The surface we are looking at is a mostly helical patch on a DUF86 domain-containing protein, where acidic side chains lie among hydrophobic ones. Our binder is a nanobody.

Here is the target: MNDRDLTILKKMIRYADEIEWTIEKMNLDFEMFESDFIAKNAIAMCILQIGELVGKLTEETKKKYNKMPWKDIRSIRNIAAHNYGELDNEVLWETVTDDIPKLKDYCENILSENNN

And here is the starting design: QVQLVESGGGMVQPGGSLRLSCAASGFTFSKKAMSWVRRAPGKGPEWVSYISFSSSTTIYADSVKGRFTISRDNAKNTLYLQMNSLKPEDTALYYCARSNFLLRGRADYWGQGTQVTVSS

Folding the sequences together gives this model.
């Protein structure tokens, strides 16, 4: 795996960490998340950046780790960005509390396999 | 104890319709997004459709868009999949799953599935 792909994976992990930090710092639950425009926008930006970063990974890396749903991860930005500037709050909340921690773990495992 | 029980499968001719149901228990159904996932013979799981917990958002795989409709009744703790214009390629074991939108095919809880067979 080339150094650029490793850097991309590290950036994806950093954005995932920023999401978790935001939830923890603001003690968010779904009701607060739904009503807090600032928290919602901060988290949505992190998700959009993760989607963009997937688009920059080489095809070799995506083929090697083909159990990752790279296409679906990239497409999350379309759901987050394009509904009249509104996010579907339910989808976004489920994504950040359930899927993003799992995605982070997958990225960490890939890095572990390549940083020996 | 989370339990998901699918029903409504069967054999149908190409172009036919079926309506799948999933009875959910052991969790607050109205607070969880749900999906349908299918497994064709010799294939891995394929995500089919997603519905948010209030039904505000529904998403479909390209292969079923325009033919399938996901819905839910939170008062009855029931998830549905209306399948129209069925094709032989839709032949699969259909599973009801608790939400895993981004990481499709890796739900935390699955039912036992209901078989759908589309044959001429």

Every structure and outcome that follows is computed, not measured. Residues are numbered sequentially along each chain, without an antibody scheme. We compare each variant with the baseline, the best design so far.

## Variant 1: N100→S

We begin in CDR3 with N100→S, which ranks far better and becomes the baseline. The starting design cannot be placed reliably on the target, whereas now the serine rests against target E94 and hydrogen-bonds to D99. A very small polar side chain seems to suit this spot.

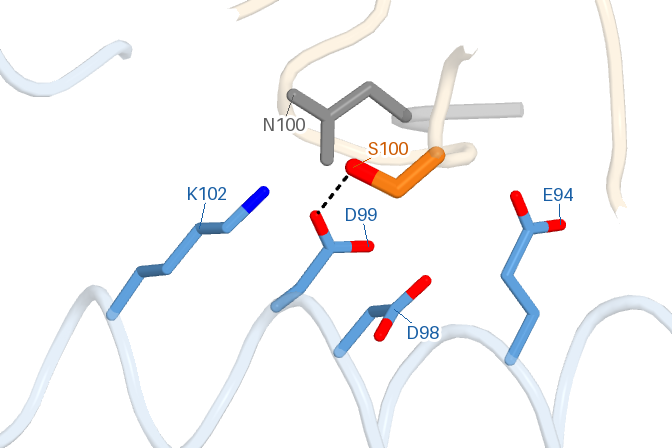
N100→S, with the old side chain gray, the new one orange, and target E94, D98, D99 and K102 blue. Dashes in these pictures mark polar contacts in a single prediction; the discussion ignores those that don't recur across predictions.

## Variant 2: L102→N

L102→N, also in CDR3, is predicted to weaken binding. Leucine lies against target D72, I76, T95 and D99. Asparagine keeps I76 and hydrogen-bonds to T95 and D99, but binder residues 101 to 103 lose their backbone bonds to D99, which probably outweighs the gains.

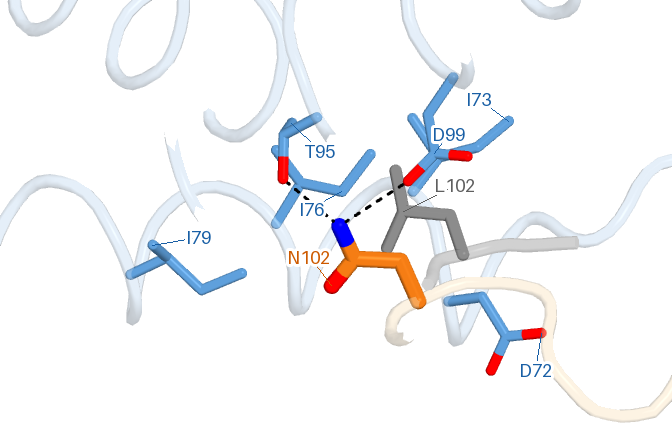
L102→N among target D72, I76, T95 and D99.

## Variant 3: F53→S

In CDR2, F53→S leaves the ranking about level, and we keep phenylalanine. The ring's contacts with target F30 and E90 give way to a hydrogen bond to E90, apparently an even trade in this baseline.

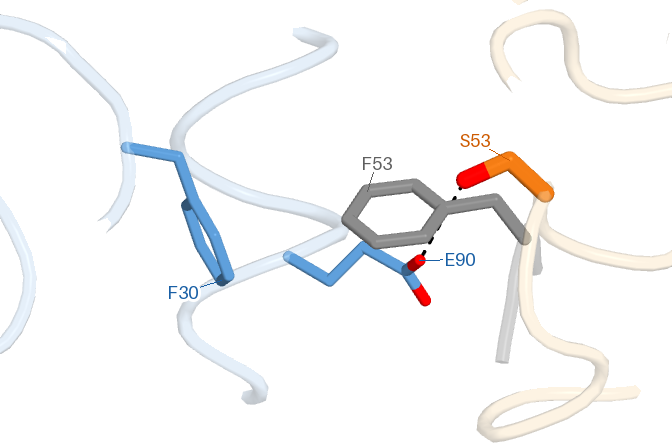
F53→S beside target F30 and E90.

## Variant 4: Y50→N + F101→K

Y50→N + F101→K, spanning CDR2 and CDR3, ranks far worse, with no dependable placement. In the baseline, tyrosine hydrogen-bonds to target E94, and phenylalanine covers I79 and V91. Lysine would be a poor partner for those hydrophobic residues, but either mutation could be responsible.

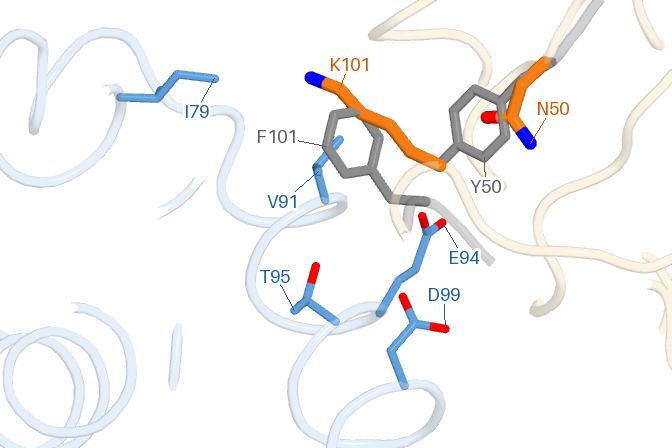
Y50→N + F101→K near target I79, V91, E94 and D99.

## Variant 5: S54→G

S54→G in CDR2 is expected to enhance affinity, and we carry it forward. Glycine gives up serine's side-chain hydrogen bond to target E90 but keeps the backbone one. Next door, binder F53 gains contact with target W93 and E94, including a backbone bond to E94, while binder Y50 and S100 stop pressing against E94. Glycine's flexibility may let the loop seat that ring more fully.

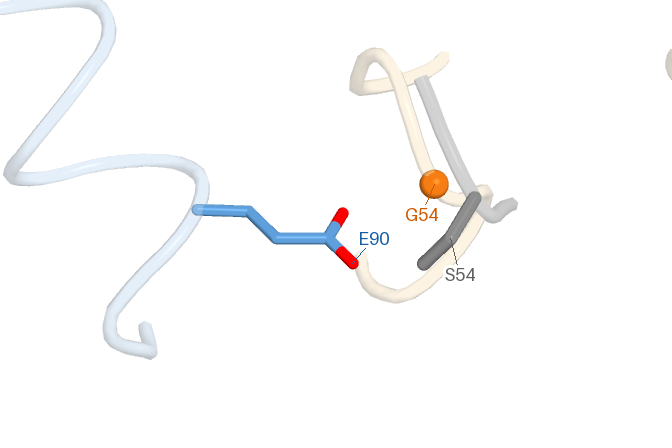
S54→G next to target E90.

## Variant 6: F53→L + L102→K

Changing both loops with F53→L + L102→K is predicted to weaken binding sharply. No convincing complex emerges. The pair removes the ring from target F30 and W93 and puts a charge where leucine meets target D72, I73, T95 and D99; we cannot separate the effects.

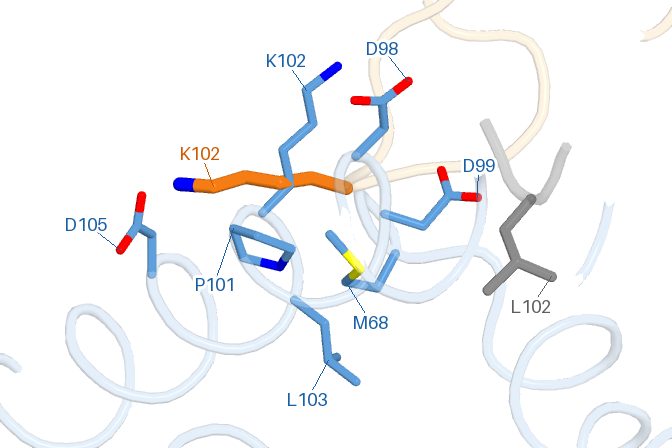
L102→K, with the variant laid onto the earlier design's pose, near target M68, D98, D99 and K102.

## Variant 7: S99→G + R106→Y

The CDR3 pair S99→G + R106→Y ranks worse. Serine only grazes target D98, and glycine has no lasting partner. Tyrosine meets target P69 in place of arginine's contact with K67 and hydrogen bond to its backbone. Either that exchange or a looser loop might explain the decline.

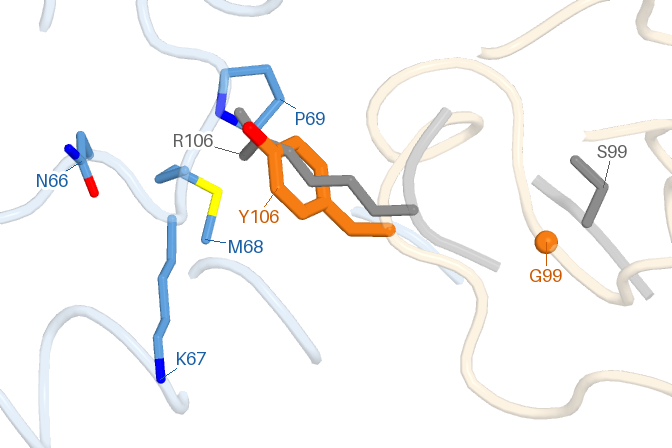
S99→G + R106→Y alongside target K67, M68 and P69.

## Variant 8: T57→I + R106→S

T57→I in CDR2, together with R106→S in CDR3, is predicted to strengthen binding, so both join the baseline. Isoleucine keeps threonine's contact with target V91 and adds D88, while binder F101 reaches target A80. Serine lets go of target K67. The extra hydrophobic surface is a plausible benefit, though neither mutation is tested alone.

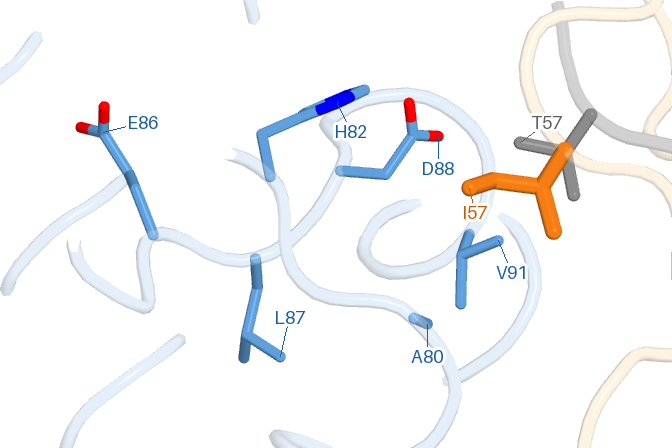
T57→I with target A80, D88 and V91.

## Variant 9: L102→V

With L102→V, we expect reduced affinity. Valine retains target D72, I73 and D99, backbone bond included, but misses T95, and binder F101 loses target A80. Hydrophobicity alone seems insufficient without leucine's reach.

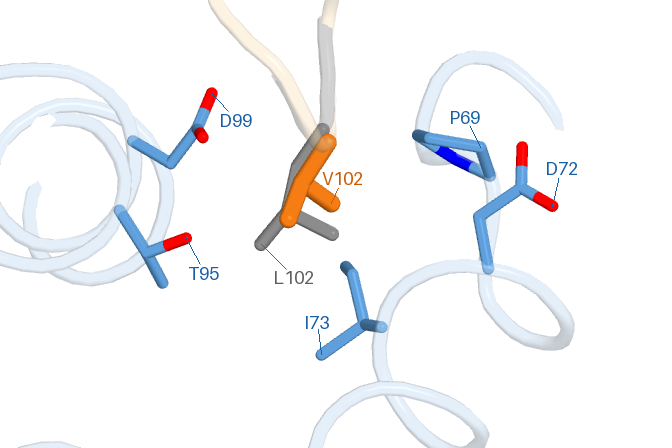
L102→V among target D72, I73, T95 and D99.

## Variant 10: F53→I

F53→I ranks far worse. Where the ring spans target F30, E90, W93 and E94, isoleucine meets only E90. Binder S55 also loses its backbone bond to E90, and S56 its packing there, suggesting that the ring positions the neighbouring loop.

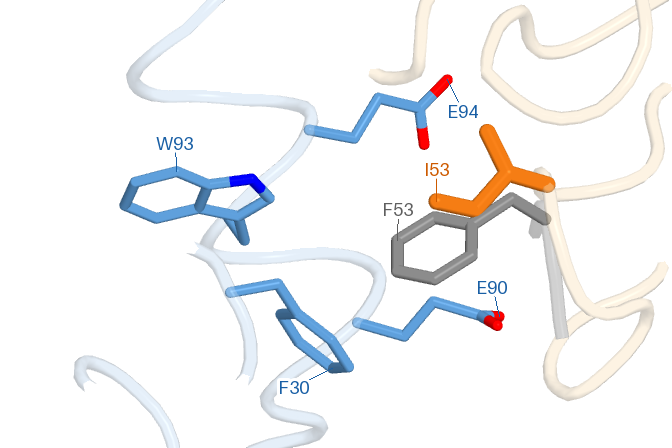
F53→I facing target F30, E90, W93 and E94.

## Variant 11: S100→V

A large drop in predicted affinity follows S100→V. Serine hydrogen-bonds to target D99; with valine, the nanobody's position becomes uncertain. Valine lacks the hydroxyl and, like the original asparagine, may be too bulky here.

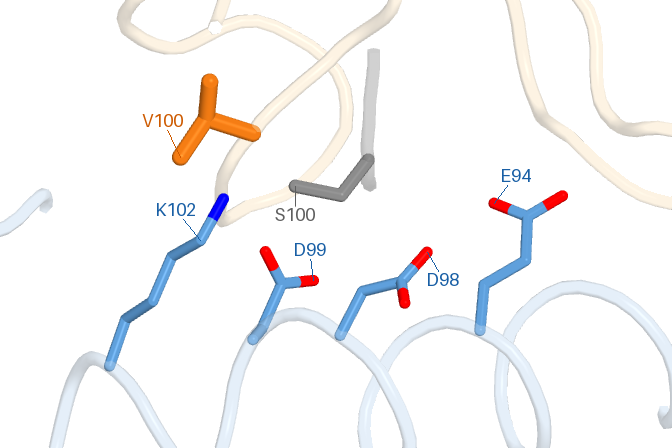
S100→V, with the variant laid onto the earlier design's pose, near target E94, D98 and D99.

## Variant 12: R104→Y

Further along CDR3, R104→Y is expected to reduce affinity greatly. Arginine forms a salt bridge with target D72, while the uncharged tyrosine finds no consistent partner. That points to the charge pair as an important anchor.

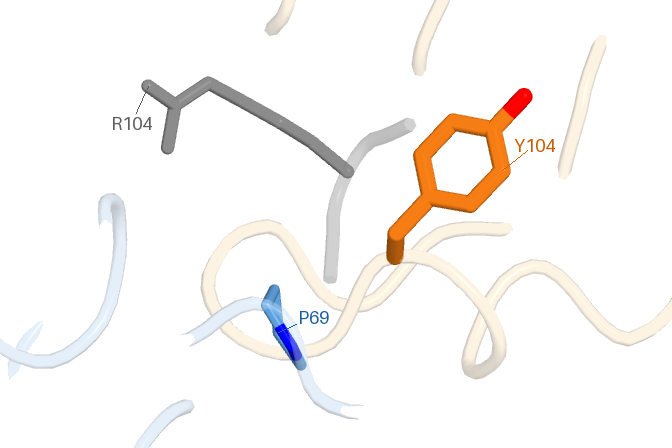
R104→Y, with the old binder laid onto the new pose, beside target P69.

## Variant 13: S100→N + R104→P

S100→N + R104→P ranks far worse and leaves the binding arrangement unresolved. It removes the side chains that bond to target D99 and D72. Asparagine is already disfavored in the starting design, so we cannot assign this result to proline.

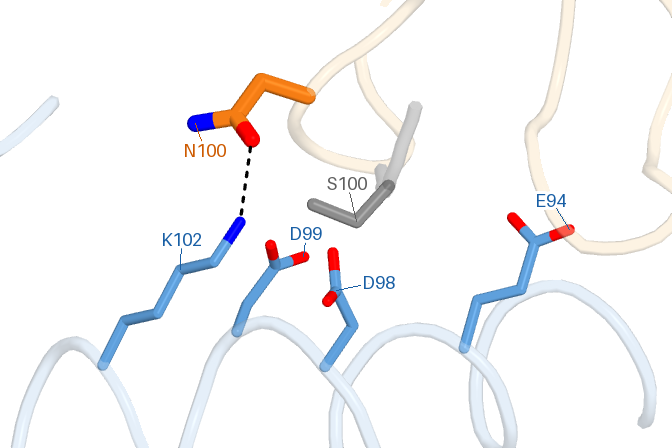
S100→N near target E94, D98, D99 and K102.

## Variant 14: F53→L + S56→K

Back in CDR2, F53→L + S56→K is predicted to weaken binding severely. Of the ring's partners, leucine keeps only target E90. Lysine loses serine's hydrogen bonds to target D88 and E90, and binder S55 loses its backbone bond to E90. Whichever mutation matters more, notice that a positive charge near acids does not guarantee a salt bridge.

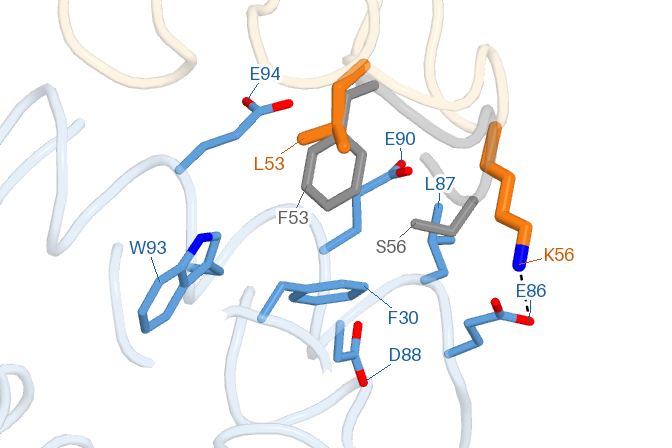
F53→L + S56→K with target F30, D88, E90 and W93.

## Variant 15: L103→V

L103→V in CDR3 ranks worse. Leucine nestles against target M68, P69 and K102, and its backbone bonds to D99. Valine merely brushes D99 and K102, presumably because it is too short to fill the space.

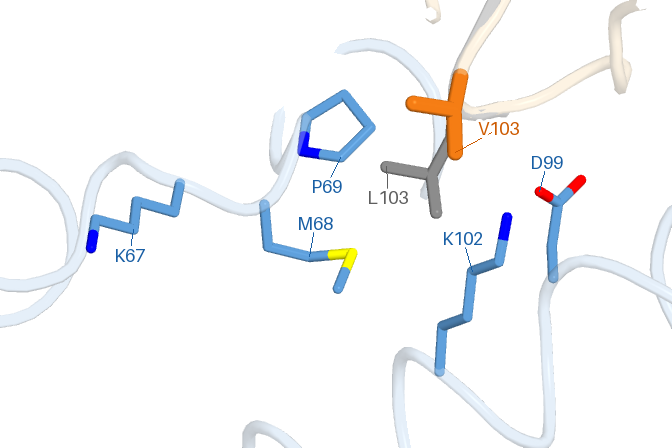
L103→V beside target M68, P69, D99 and K102.

## Variant 16: F53→N

For F53→N, expected affinity falls steeply. The ring's broad contact shrinks to a glancing one with target E90, and binder S55 and S56 lose their backbone bonds to that glutamate. Why is serine tolerated earlier? Perhaps because that comparison precedes S54→G, when the ring has less to lose.

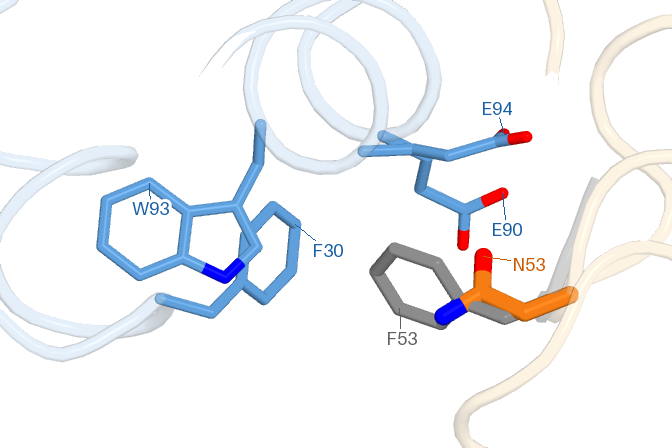
F53→N facing target F30, E90, W93 and E94.

## Variant 17: L102→R

L102→R ranks far worse, and no reliable docking remains. Although leucine's neighbours include the acidic target residues D72 and D99, it also touches I73 and T95. The site probably cannot accommodate a long, charged side chain.

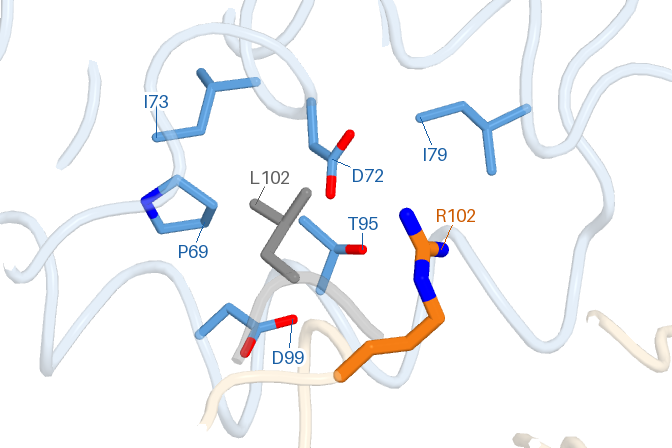
L102→R, with the variant laid onto the earlier design's pose, among target D72, I73, T95 and D99.

## Variant 18: R104→P

On its own, R104→P is predicted to weaken binding greatly, leaving no trustworthy model of the complex. Proline cannot make arginine's salt bridge to target D72, and it may also distort CDR3.

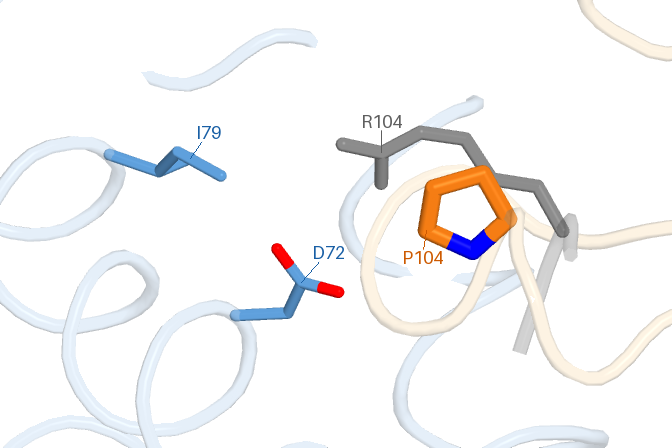
R104→P near target D72 and I79.

## What this target wants

The best design overall is variant 8, carrying S54→G + T57→I + N100→S + R106→S. It ranks far better than the start, and its predicted interface is moderately confident.

Its sequence is: QVQLVESGGGMVQPGGSLRLSCAASGFTFSKKAMSWVRRAPGKGPEWVSYISFGSSITIYADSVKGRFTISRDNAKNTLYLQMNSLKPEDTALYYCARSSFLLRGSADYWGQGTQVTVSS

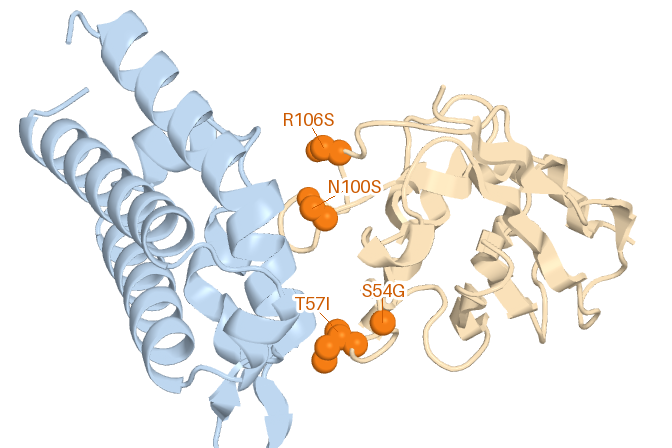
The whole final complex, with the target pale blue, the binder pale orange, and side chains that differ from the start as orange spheres.

The predictions favor an interface carried by CDR2 and CDR3. In CDR2, they prefer aromatic F53 against target F30 and W93, with glycine beside it at 54. The binder's serines at 52, 55 and 56 hydrogen-bond to target E90 through side chain or backbone, and Y50 bonds to target E94. Isoleucine at 57 is favored too, though only tested alongside serine at 106.

In CDR3, they favor a small serine at 100, followed by hydrophobic F101, L102 and L103. These side chains cover the target around I79, I73 and M68 respectively, while their backbone bonds to target D99. Positive charge belongs where it has a defined partner: binder R104 with target D72, and K32, in CDR1, with target D98.

The predictions argue against enlarging binder residue 100, shortening either leucine, making 102 polar or charged, replacing R104, or removing the ring at 53 once G54 is present. Acidic as this surface is, they favor meeting it largely with hydrogen bonds and well-fitted hydrophobic side chains.